User: The target is an acyl carrier protein from Streptomyces.

Its sequence: MNQLTYTDLKALILACRSDLEELFESGDLSDTTFDEIDFDSLSRTELAEKINDSSGKEIPDDIVFEAATPRVLLEKVNAYLTGT

The starting design, a 70-residue minibinder: MRMRVKARLVELVGIRKEVAEGDKELRKALVRAIDAYRAARSEEELIAIYRRLEPIEKILEAMKAEKENQ

The predicted pose of the binder on its target:
């Protein structure tokens, strides 16, 4: 299993919240918290499903719900995928 | 009606995470409802979504009750 890239994760986030497209174009959001962009529990649930569909694995929900930023989320997802 | 559907979805997502973490089919069902909620443009669509949440709610409430008895 290959790793997700930041570009992959960005696309999945935008699939949940297309309104964020301009914000992602204006800068790097890797260290912006999901709380700062109003990424709520519904969006996190959607994102978890999209990550699982994209990776072909069942990533533990805790990874997606507890990651504060896209950088942390990407790191933890990739750690799970490579440690399987 | 929109706020009622959202509030119910938030509640059910929380219950699923609490008592049915790892239940992939319930997550998928909730995601489909979330997608419909985001796409809904009319009160009729929102009412239909609210009704579709009833079977999911019954399942999650039953699982919550079972976990509390164990």
């Amino acid at each position: 299993m290959n790793q997700l890239t930041y570009t992959d994760l960005k696309a999945l986030i935008l699939a949940c919240r297309s309104d964020l497209e301009e914000l992602f174009e204006s800068g790097d959001l890797s260290d912006t918290t999901f709380d700062e962009i109003d990424f709520d529990s519904l969006s996190r649930t959607e994102l978890a499903e999209k990550i699982n569909d994209s990776s072909g694995k069942e990533i533990p929900d805790d990874i997606v719900f507890e990651a504060a930023t896209p950088r942390v989320l990407l790191e933890k997802v990739n750690a799970y995928l490579t440690g399987t | 009606m929109r706020m009622r559907v959202k509030a119910r979805l938030v509640e059910l997502v929380g219950i699923r995470k609490e008592v049915a973490e790892g239940d992939k089919e319930l997550r998928k069902a909730l995601v489909r409802a979330i997608d419909a909620y985001r796409a809904a443009r009319s009160e009729e669509e929102l009412i239909a979504i609210y009704r579709r949440l009833e079977p999911i709610e019954k399942i999650l409430e039953a699982m919550k009750a079972e976990k509390e008895n164990q």

What is the site like?

Reply: Every structure here is computed, and each effect reflects a prediction of interface quality, not a measurement. The site is mostly helical and acidic: the target presents Glu46, Glu49, Asp53, Glu58, Asp61 and Asp62, along with hydrophobic Leu42 and Phe65. The binder meets it with its first two helices and the loop between them. Each variant carries substitutions in the binder and is compared with the parent, meaning the best design so far.

User: What is the verdict on Leu9Ile/Arg16Trp/Arg51Lys?

Reply: Predicted to be detrimental, so the parent stays. In the parent's first helix, Leu9 rests against target Leu42 and Arg16 forms a salt bridge with target Asp61, while Arg51, in the third helix, has no stable contact. Tryptophan cannot keep that charge pair, but the variant has no reliable placement, leaving the cause uncertain.

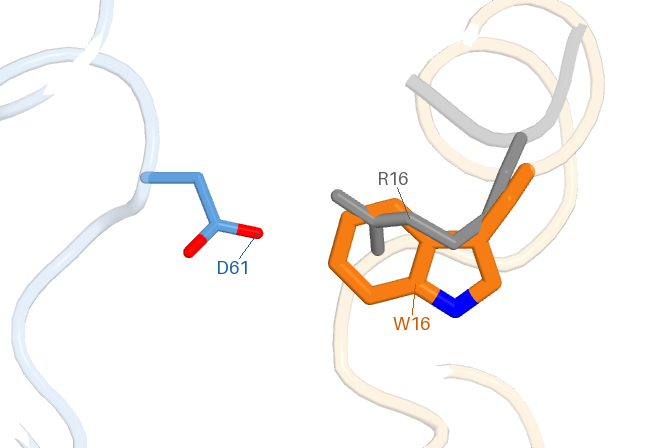
Arg16Trp beside target Asp61, with the old side chain gray, the new one orange and the target's residues blue. Here and below, any dashes link polar atoms that lie close in one sampled model; the discussion ignores those that don't recur across predictions.

User: With Lys17Leu/Lys24Arg/Asp35Gln, would the binder hold the target more firmly?

Reply: Yes, it is predicted to, and this becomes the parent. In the first helix, Leu17 gives up lysine's salt bridge to target Asp62 but lies against target Asp61 and Phe65. In the second, Arg24 adds a salt bridge to its packing with target Glu58, and Gln35 removes a negative charge near target Glu46. Other contacts shift too: binder Val13 moves from target Leu42 to Phe65. Better packing and less repulsion may both help, though no substitution is isolated.

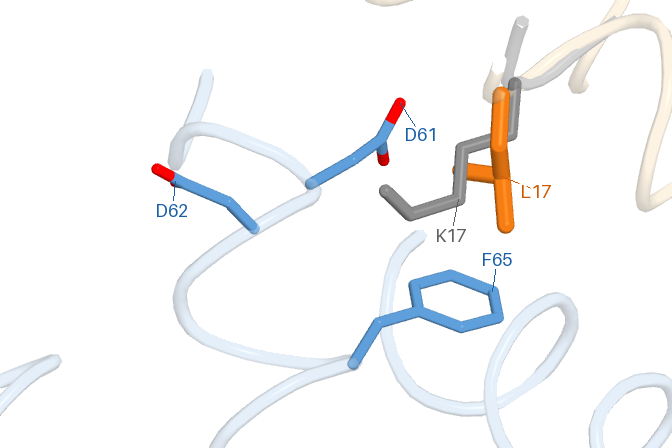
Lys17Leu with target Asp61, Asp62 and Phe65.

User: What's the binding outcome of Lys6Phe/Leu9Ile/Arg38Glu?

Reply: No meaningful shift is predicted, and the parent is kept. The binder sits differently, however. Its position 6, formerly grazing target Asp40 and Leu42, now meets target Asp61, Val64 and Phe65, and its Ile9 leaves target Leu42. Binder position 38 exchanges target Ser43 and Glu46 for Ser41 and Phe65. A similar outcome can thus conceal a different interface.

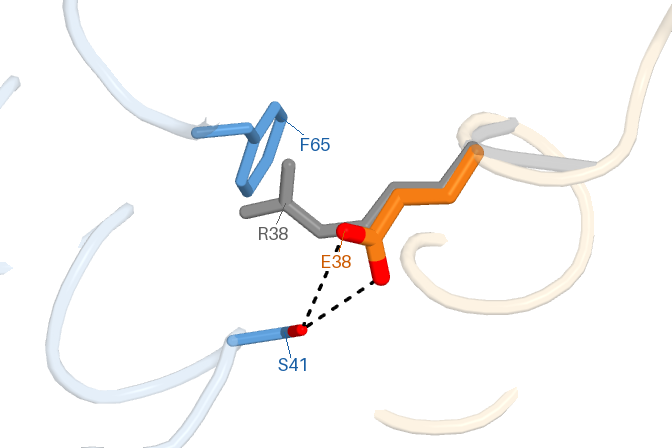
Arg38Glu with target Ser41 and Phe65, the old binder overlaid on the new pose.

User: What is the expected outcome of Leu9Phe/Arg27Thr?

Reply: Probably greatly diminished binding, with no dependable arrangement of the complex. In the parent's second helix, Arg27 pairs with target Glu49, Glu58 and Asp61, which short, neutral threonine could hardly do. Phenylalanine may also crowd target Leu42, so either substitution could be responsible.

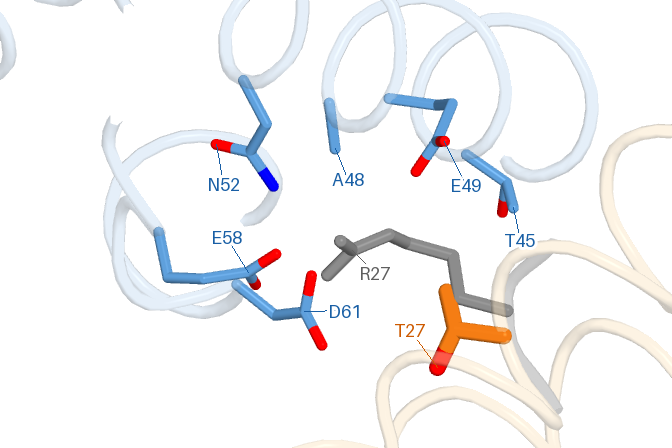
Arg27Thr overlaid on the parent's pose, near target Glu49, Glu58 and Asp61.

User: Would Arg16Tyr/Arg24Lys/Glu61Arg count as affinity-maturing?

Reply: No, predicted affinity stays flat, so the parent stands. Binder Tyr16 replaces the salt bridge to target Asp61 with a hydrogen bond and packing, and binder Lys24 keeps both kinds of contact with target Glu58. The binder's own position 61, in the third helix, has no lasting contact either way. These look like even trades.

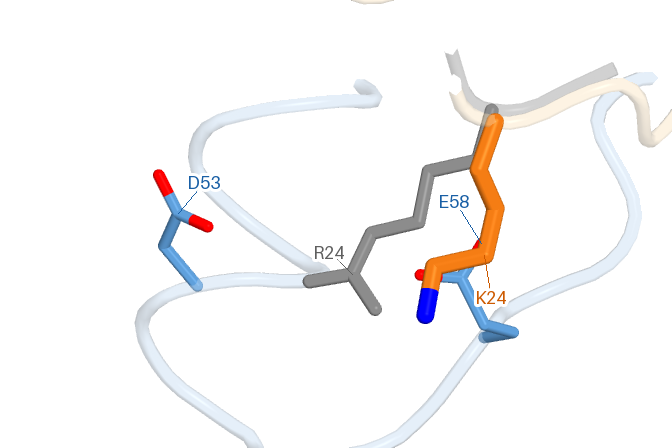
Arg24Lys with target Asp53 and Glu58.

User: Following Leu9Tyr, how does the binder compare with the parent?

Reply: It is predicted to bind far worse, and cannot be placed with confidence. This lone substitution shows that binder position 9 is sensitive. Leucine makes a nonpolar contact with target Leu42, where a larger, hydroxyl-bearing ring probably fits poorly.

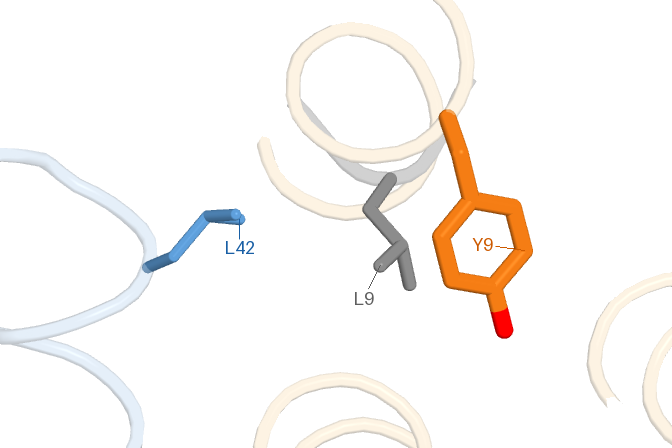
Leu9Tyr overlaid on the parent's pose, beside target Leu42.

User: What is the verdict on Leu9Gly/Arg38Asn?

Reply: Strongly detrimental in the prediction, which finds no convincing complex. Glycine removes the side chain that meets target Leu42 and may loosen the first helix. In the second helix, asparagine lacks the reach and charge with which Arg38 hydrogen bonds to target Ser43 and pairs with target Glu46. Both losses could matter.

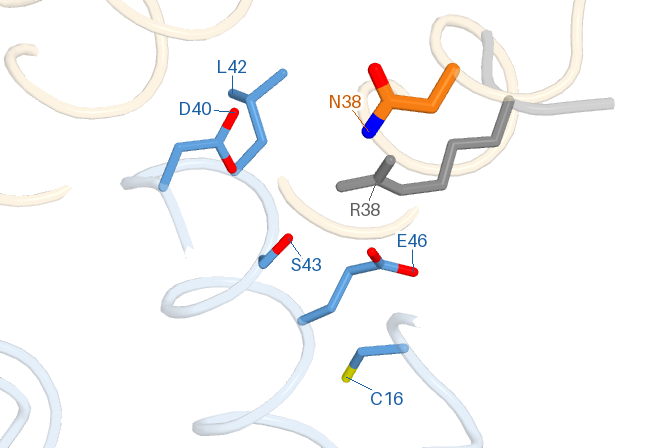
Arg38Asn overlaid on the parent's pose, near target Leu42, Ser43 and Glu46.

User: Would Glu21Ser give a firmer hold on the target?

Reply: Yes, the modelled hold is firmer, and this is the new parent. Glu21, in the binder's loop, touches target Asp61 and hydrogen bonds to the backbone of target Asp62, but brings a negative charge close to both. Small, neutral serine only brushes Asp61. Relief of repulsion probably outweighs the lost contacts, which include binder Arg27's salt bridge to that aspartate.

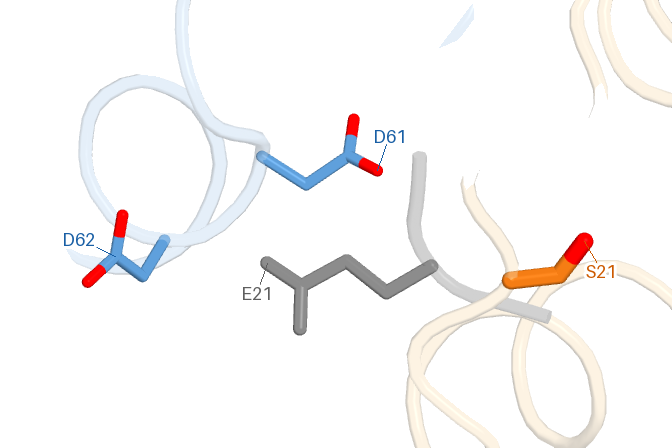
Glu21Ser with target Asp61 and Asp62.

User: What's the binding outcome of Leu9Lys/Lys28Glu?

Reply: A large predicted reduction, without a trustworthy pose. Judging from the parent, Lys9 would put a charge against the target's hydrophobic Leu42, while Glu28, in the second helix, would turn a salt bridge with target Glu49 into repulsion. This variant cannot separate the two effects.

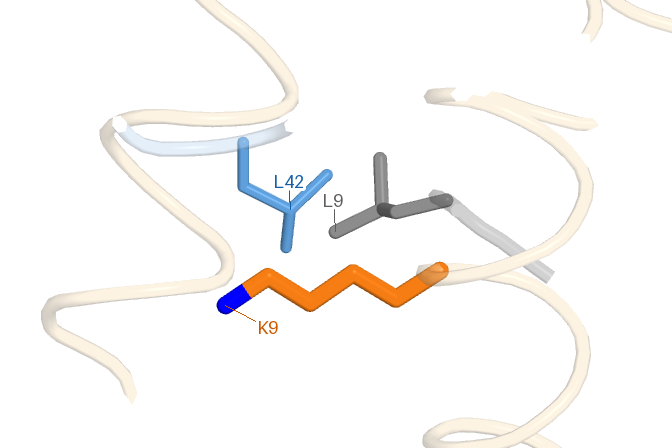
Leu9Lys overlaid on the parent's pose, beside target Leu42.

User: What outcome is expected from Arg16Tyr/Lys28Glu?

Reply: Probably unchanged binding, so neither is carried forward. Binder Glu28 faces a like charge in target Glu49, where lysine forms a salt bridge. Meanwhile target Asp61 trades its bridge with binder Arg16 for packing and a hydrogen bond with Tyr16, and gains contacts with binder Ser21, Gly22 and Arg27. Those gains may offset the repulsion.

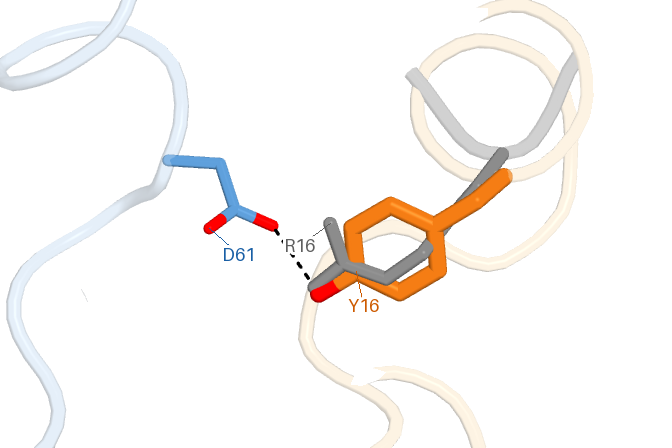
Arg16Tyr with target Asp61.

User: Would Leu9Ile/Val31Ile mature affinity?

Reply: No, it erodes predicted affinity. Binder Ile9 still meets target Leu42, and Ile31, in the second helix, extends valine's contact with target Glu49 to Thr45 and Glu46. The contacts do not explain the decline, and more packing need not mean a better design.

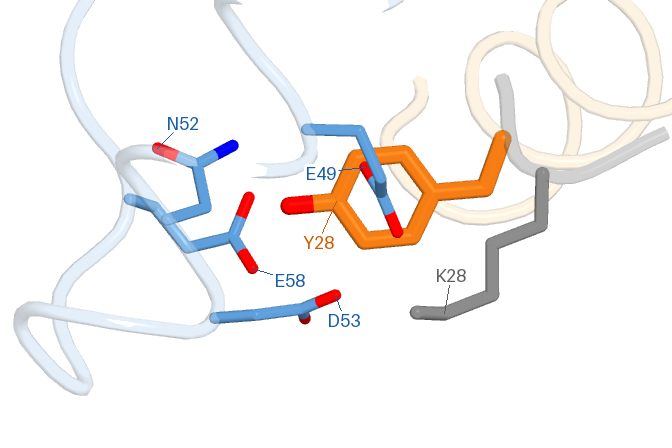
Lys28Tyr overlaid on the parent's pose.

User: That skips Lys28Tyr/Tyr37Leu, which comes first. Would it mature affinity?

Reply: No, predicted affinity falls sharply, with no reliable placement. Tyr28 cannot keep the salt bridge to target Glu49, though losing that bridge is tolerated in Arg16Tyr/Lys28Glu. Binder Tyr37 only skims target Leu42. Bulk at position 28 or a structural role for Tyr37 might matter, but the contacts do not settle it.

User: Following Lys6Ile/Leu9Met/Arg38Tyr, which also precedes Leu9Ile/Val31Ile, how does the binder compare with the parent?

Reply: It is predicted to bind far worse, and its position is unresolved. In the parent, Lys6 lightly touches target Asp40 and Leu42, Leu9 sits against target Leu42, and Arg38 engages target Ser43 and Glu46. Removing two positive charges while reshaping the nonpolar contact plausibly disrupts this end of the site.

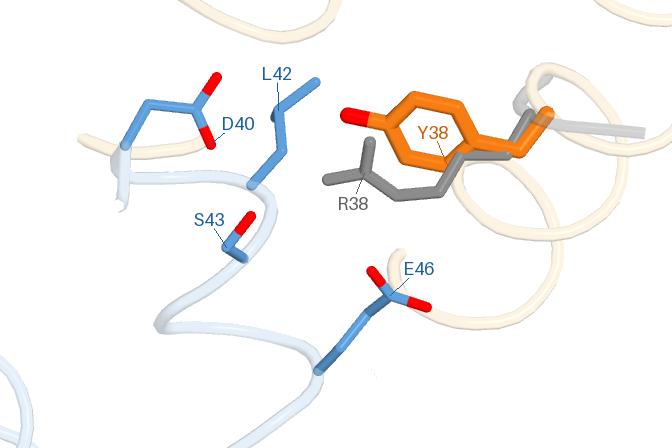
Arg38Tyr overlaid on the parent's pose, near target Asp40, Leu42, Ser43 and Glu46.

User: Returning to Leu9Ile/Val31Ile, is either substitution carried forward?

Reply: No. Its predicted affinity is lower despite the wider contacts, so the Glu21Ser variant remains the parent.

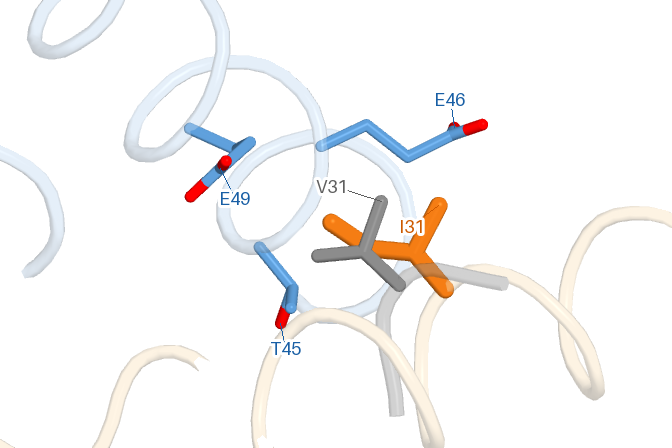
Val31Ile with target Thr45, Glu46 and Glu49.

User: Would Arg16Tyr/Lys28Arg hold the target more firmly?

Reply: Yes, according to the prediction, and it becomes the parent. Binder Arg28 keeps the salt bridge to target Glu49 and adds packing. Binder Tyr16 again swaps a salt bridge for packing and a hydrogen bond with target Asp61, which also bonds to binder Ser21 and the Gly22 backbone. Comparison with Arg16Tyr/Lys28Glu favors arginine over glutamate at position 28, but does not show that either substitution helps alone.

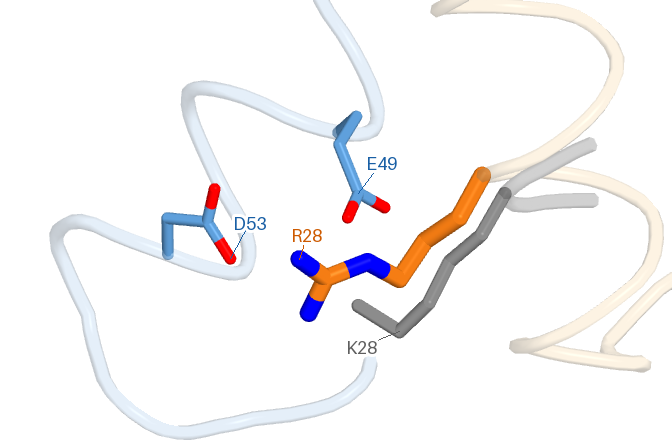
Lys28Arg with target Glu49 and Asp53.

User: What's the binding outcome of Ile34Met?

Reply: A large computed reduction. Ile34, in the binder's second helix, lies across target Leu42, Thr45 and Glu46. Methionine loses the Glu46 contact, and binder Arg28 and Val31 lose some packing too. Isoleucine's compact, branched shape probably seats the helix better than a flexible chain does.

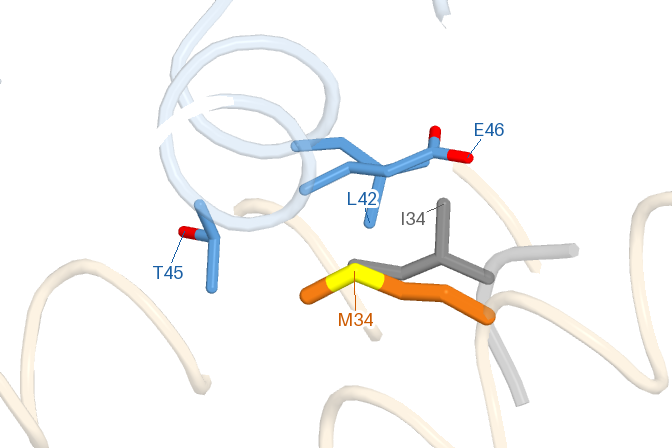
Ile34Met with target Leu42, Thr45 and Glu46.

User: What is expected from Val13Ala/Tyr16Asp/Ile34Val?

Reply: Probably much weaker binding, in a different pose. Binder position 13 moves from target Phe65 to Leu42, position 16 leaves target Asp61, and position 34 shifts to target Ser41 and Phe65. Smaller nonpolar side chains and an acid facing Asp61 may together disfavor the parent's arrangement.

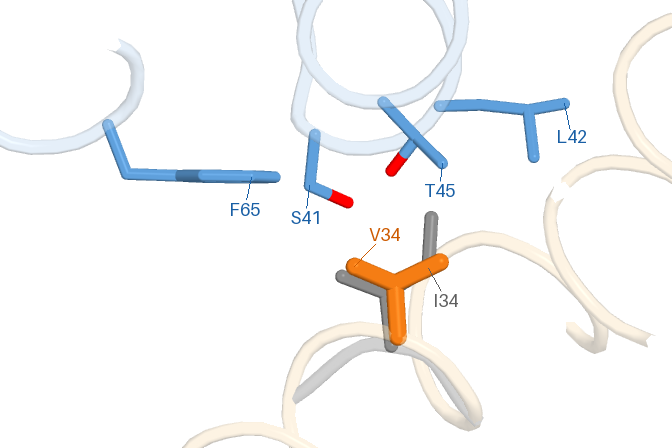
Ile34Val with target Ser41, Leu42, Thr45 and Phe65, the old binder overlaid on the new pose.

User: Would Val13Ala/Tyr16Arg/Arg27Lys be affinity-maturing?

Reply: No, modelled affinity drops steeply. Binder Ala13 loses target Phe65. Binder Arg16 regains its salt bridge to target Asp61, but the loop's hydrogen bonds there disappear. Binder Lys27 pairs with that aspartate instead of target Glu49 and Glu58. The new charge pairs apparently cannot repay these losses.

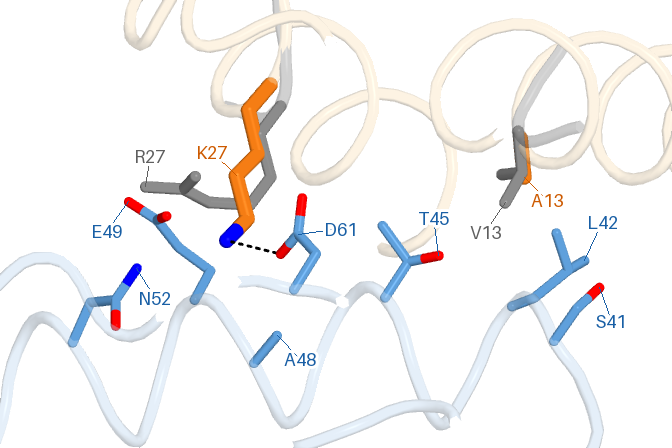
Arg27Lys and Val13Ala near target Leu42, Thr45, Ala48, Glu49 and Asp61.

User: Following Leu17Tyr/Tyr37Ile, how does the binder compare with the parent?

Reply: It is predicted to bind far worse. Binder Tyr17 retains contact with target Asp61 and Phe65 and adds a hydrogen bond to target Thr45, while position 37 loses its faint touch on target Leu42. Binder Val13 loses target Phe65, Arg24 its salt bridge to target Glu58, and Arg38 its hydrogen bond to target Ser43. Either substitution might unsettle the helices.

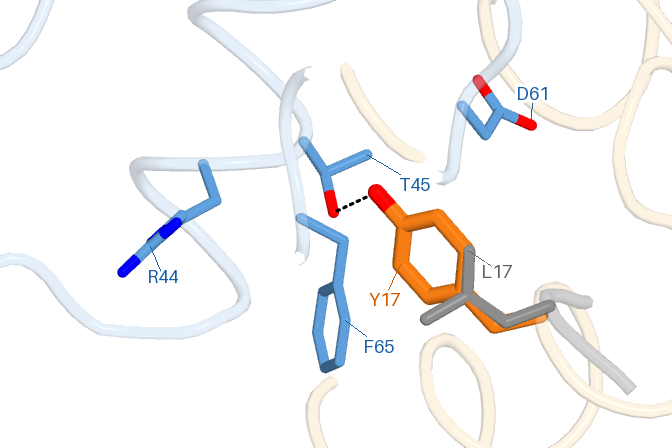
Leu17Tyr with target Arg44, Thr45, Asp61 and Phe65.

User: Which design is best overall?

Reply: The one carrying Arg16Tyr/Lys17Leu/Glu21Ser/Lys24Arg/Lys28Arg/Asp35Gln. It is predicted to bind far better than the start, with a confidently modelled interface.

Its sequence: MRMRVKARLVELVGIYLEVASGDRELRRALVRAIQAYRAARSEEELIAIYRRLEPIEKILEAMKAEKENQ

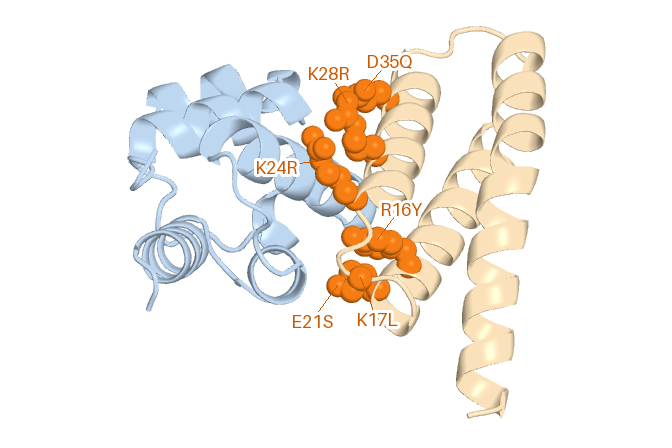
The final complex, with the target pale blue, the binder pale orange and side chains that differ from the start as orange spheres.

User: What does this target want from a binder?

Reply: The predictions favor a closely fitted nonpolar center. Binder Leu9 and Val10 cover target Leu42, binder Val13 and Leu17 meet target Phe65, and binder Val31 and Ile34 lie along the target helix around Thr45. Shape matters, since either Leu9Tyr or Ile34Met alone is very costly.

Around that center, they favor positive side chains facing the target's acids: binder Lys6 at Asp40, Arg24 at Glu58, Arg27 at Glu49 and Glu58, Arg28 at Glu49, and Arg38 at Glu46. Target Asp61 is well served by neutral hydrogen bond donors, namely binder Tyr16, Ser21 and the Gly22 backbone.

They disfavor acidic side chains beside the target's acids, most clearly at binder position 21. Variants that shrink binder Val13 or replace its Arg27 or Tyr37 also fare badly, although those substitutions always come with others.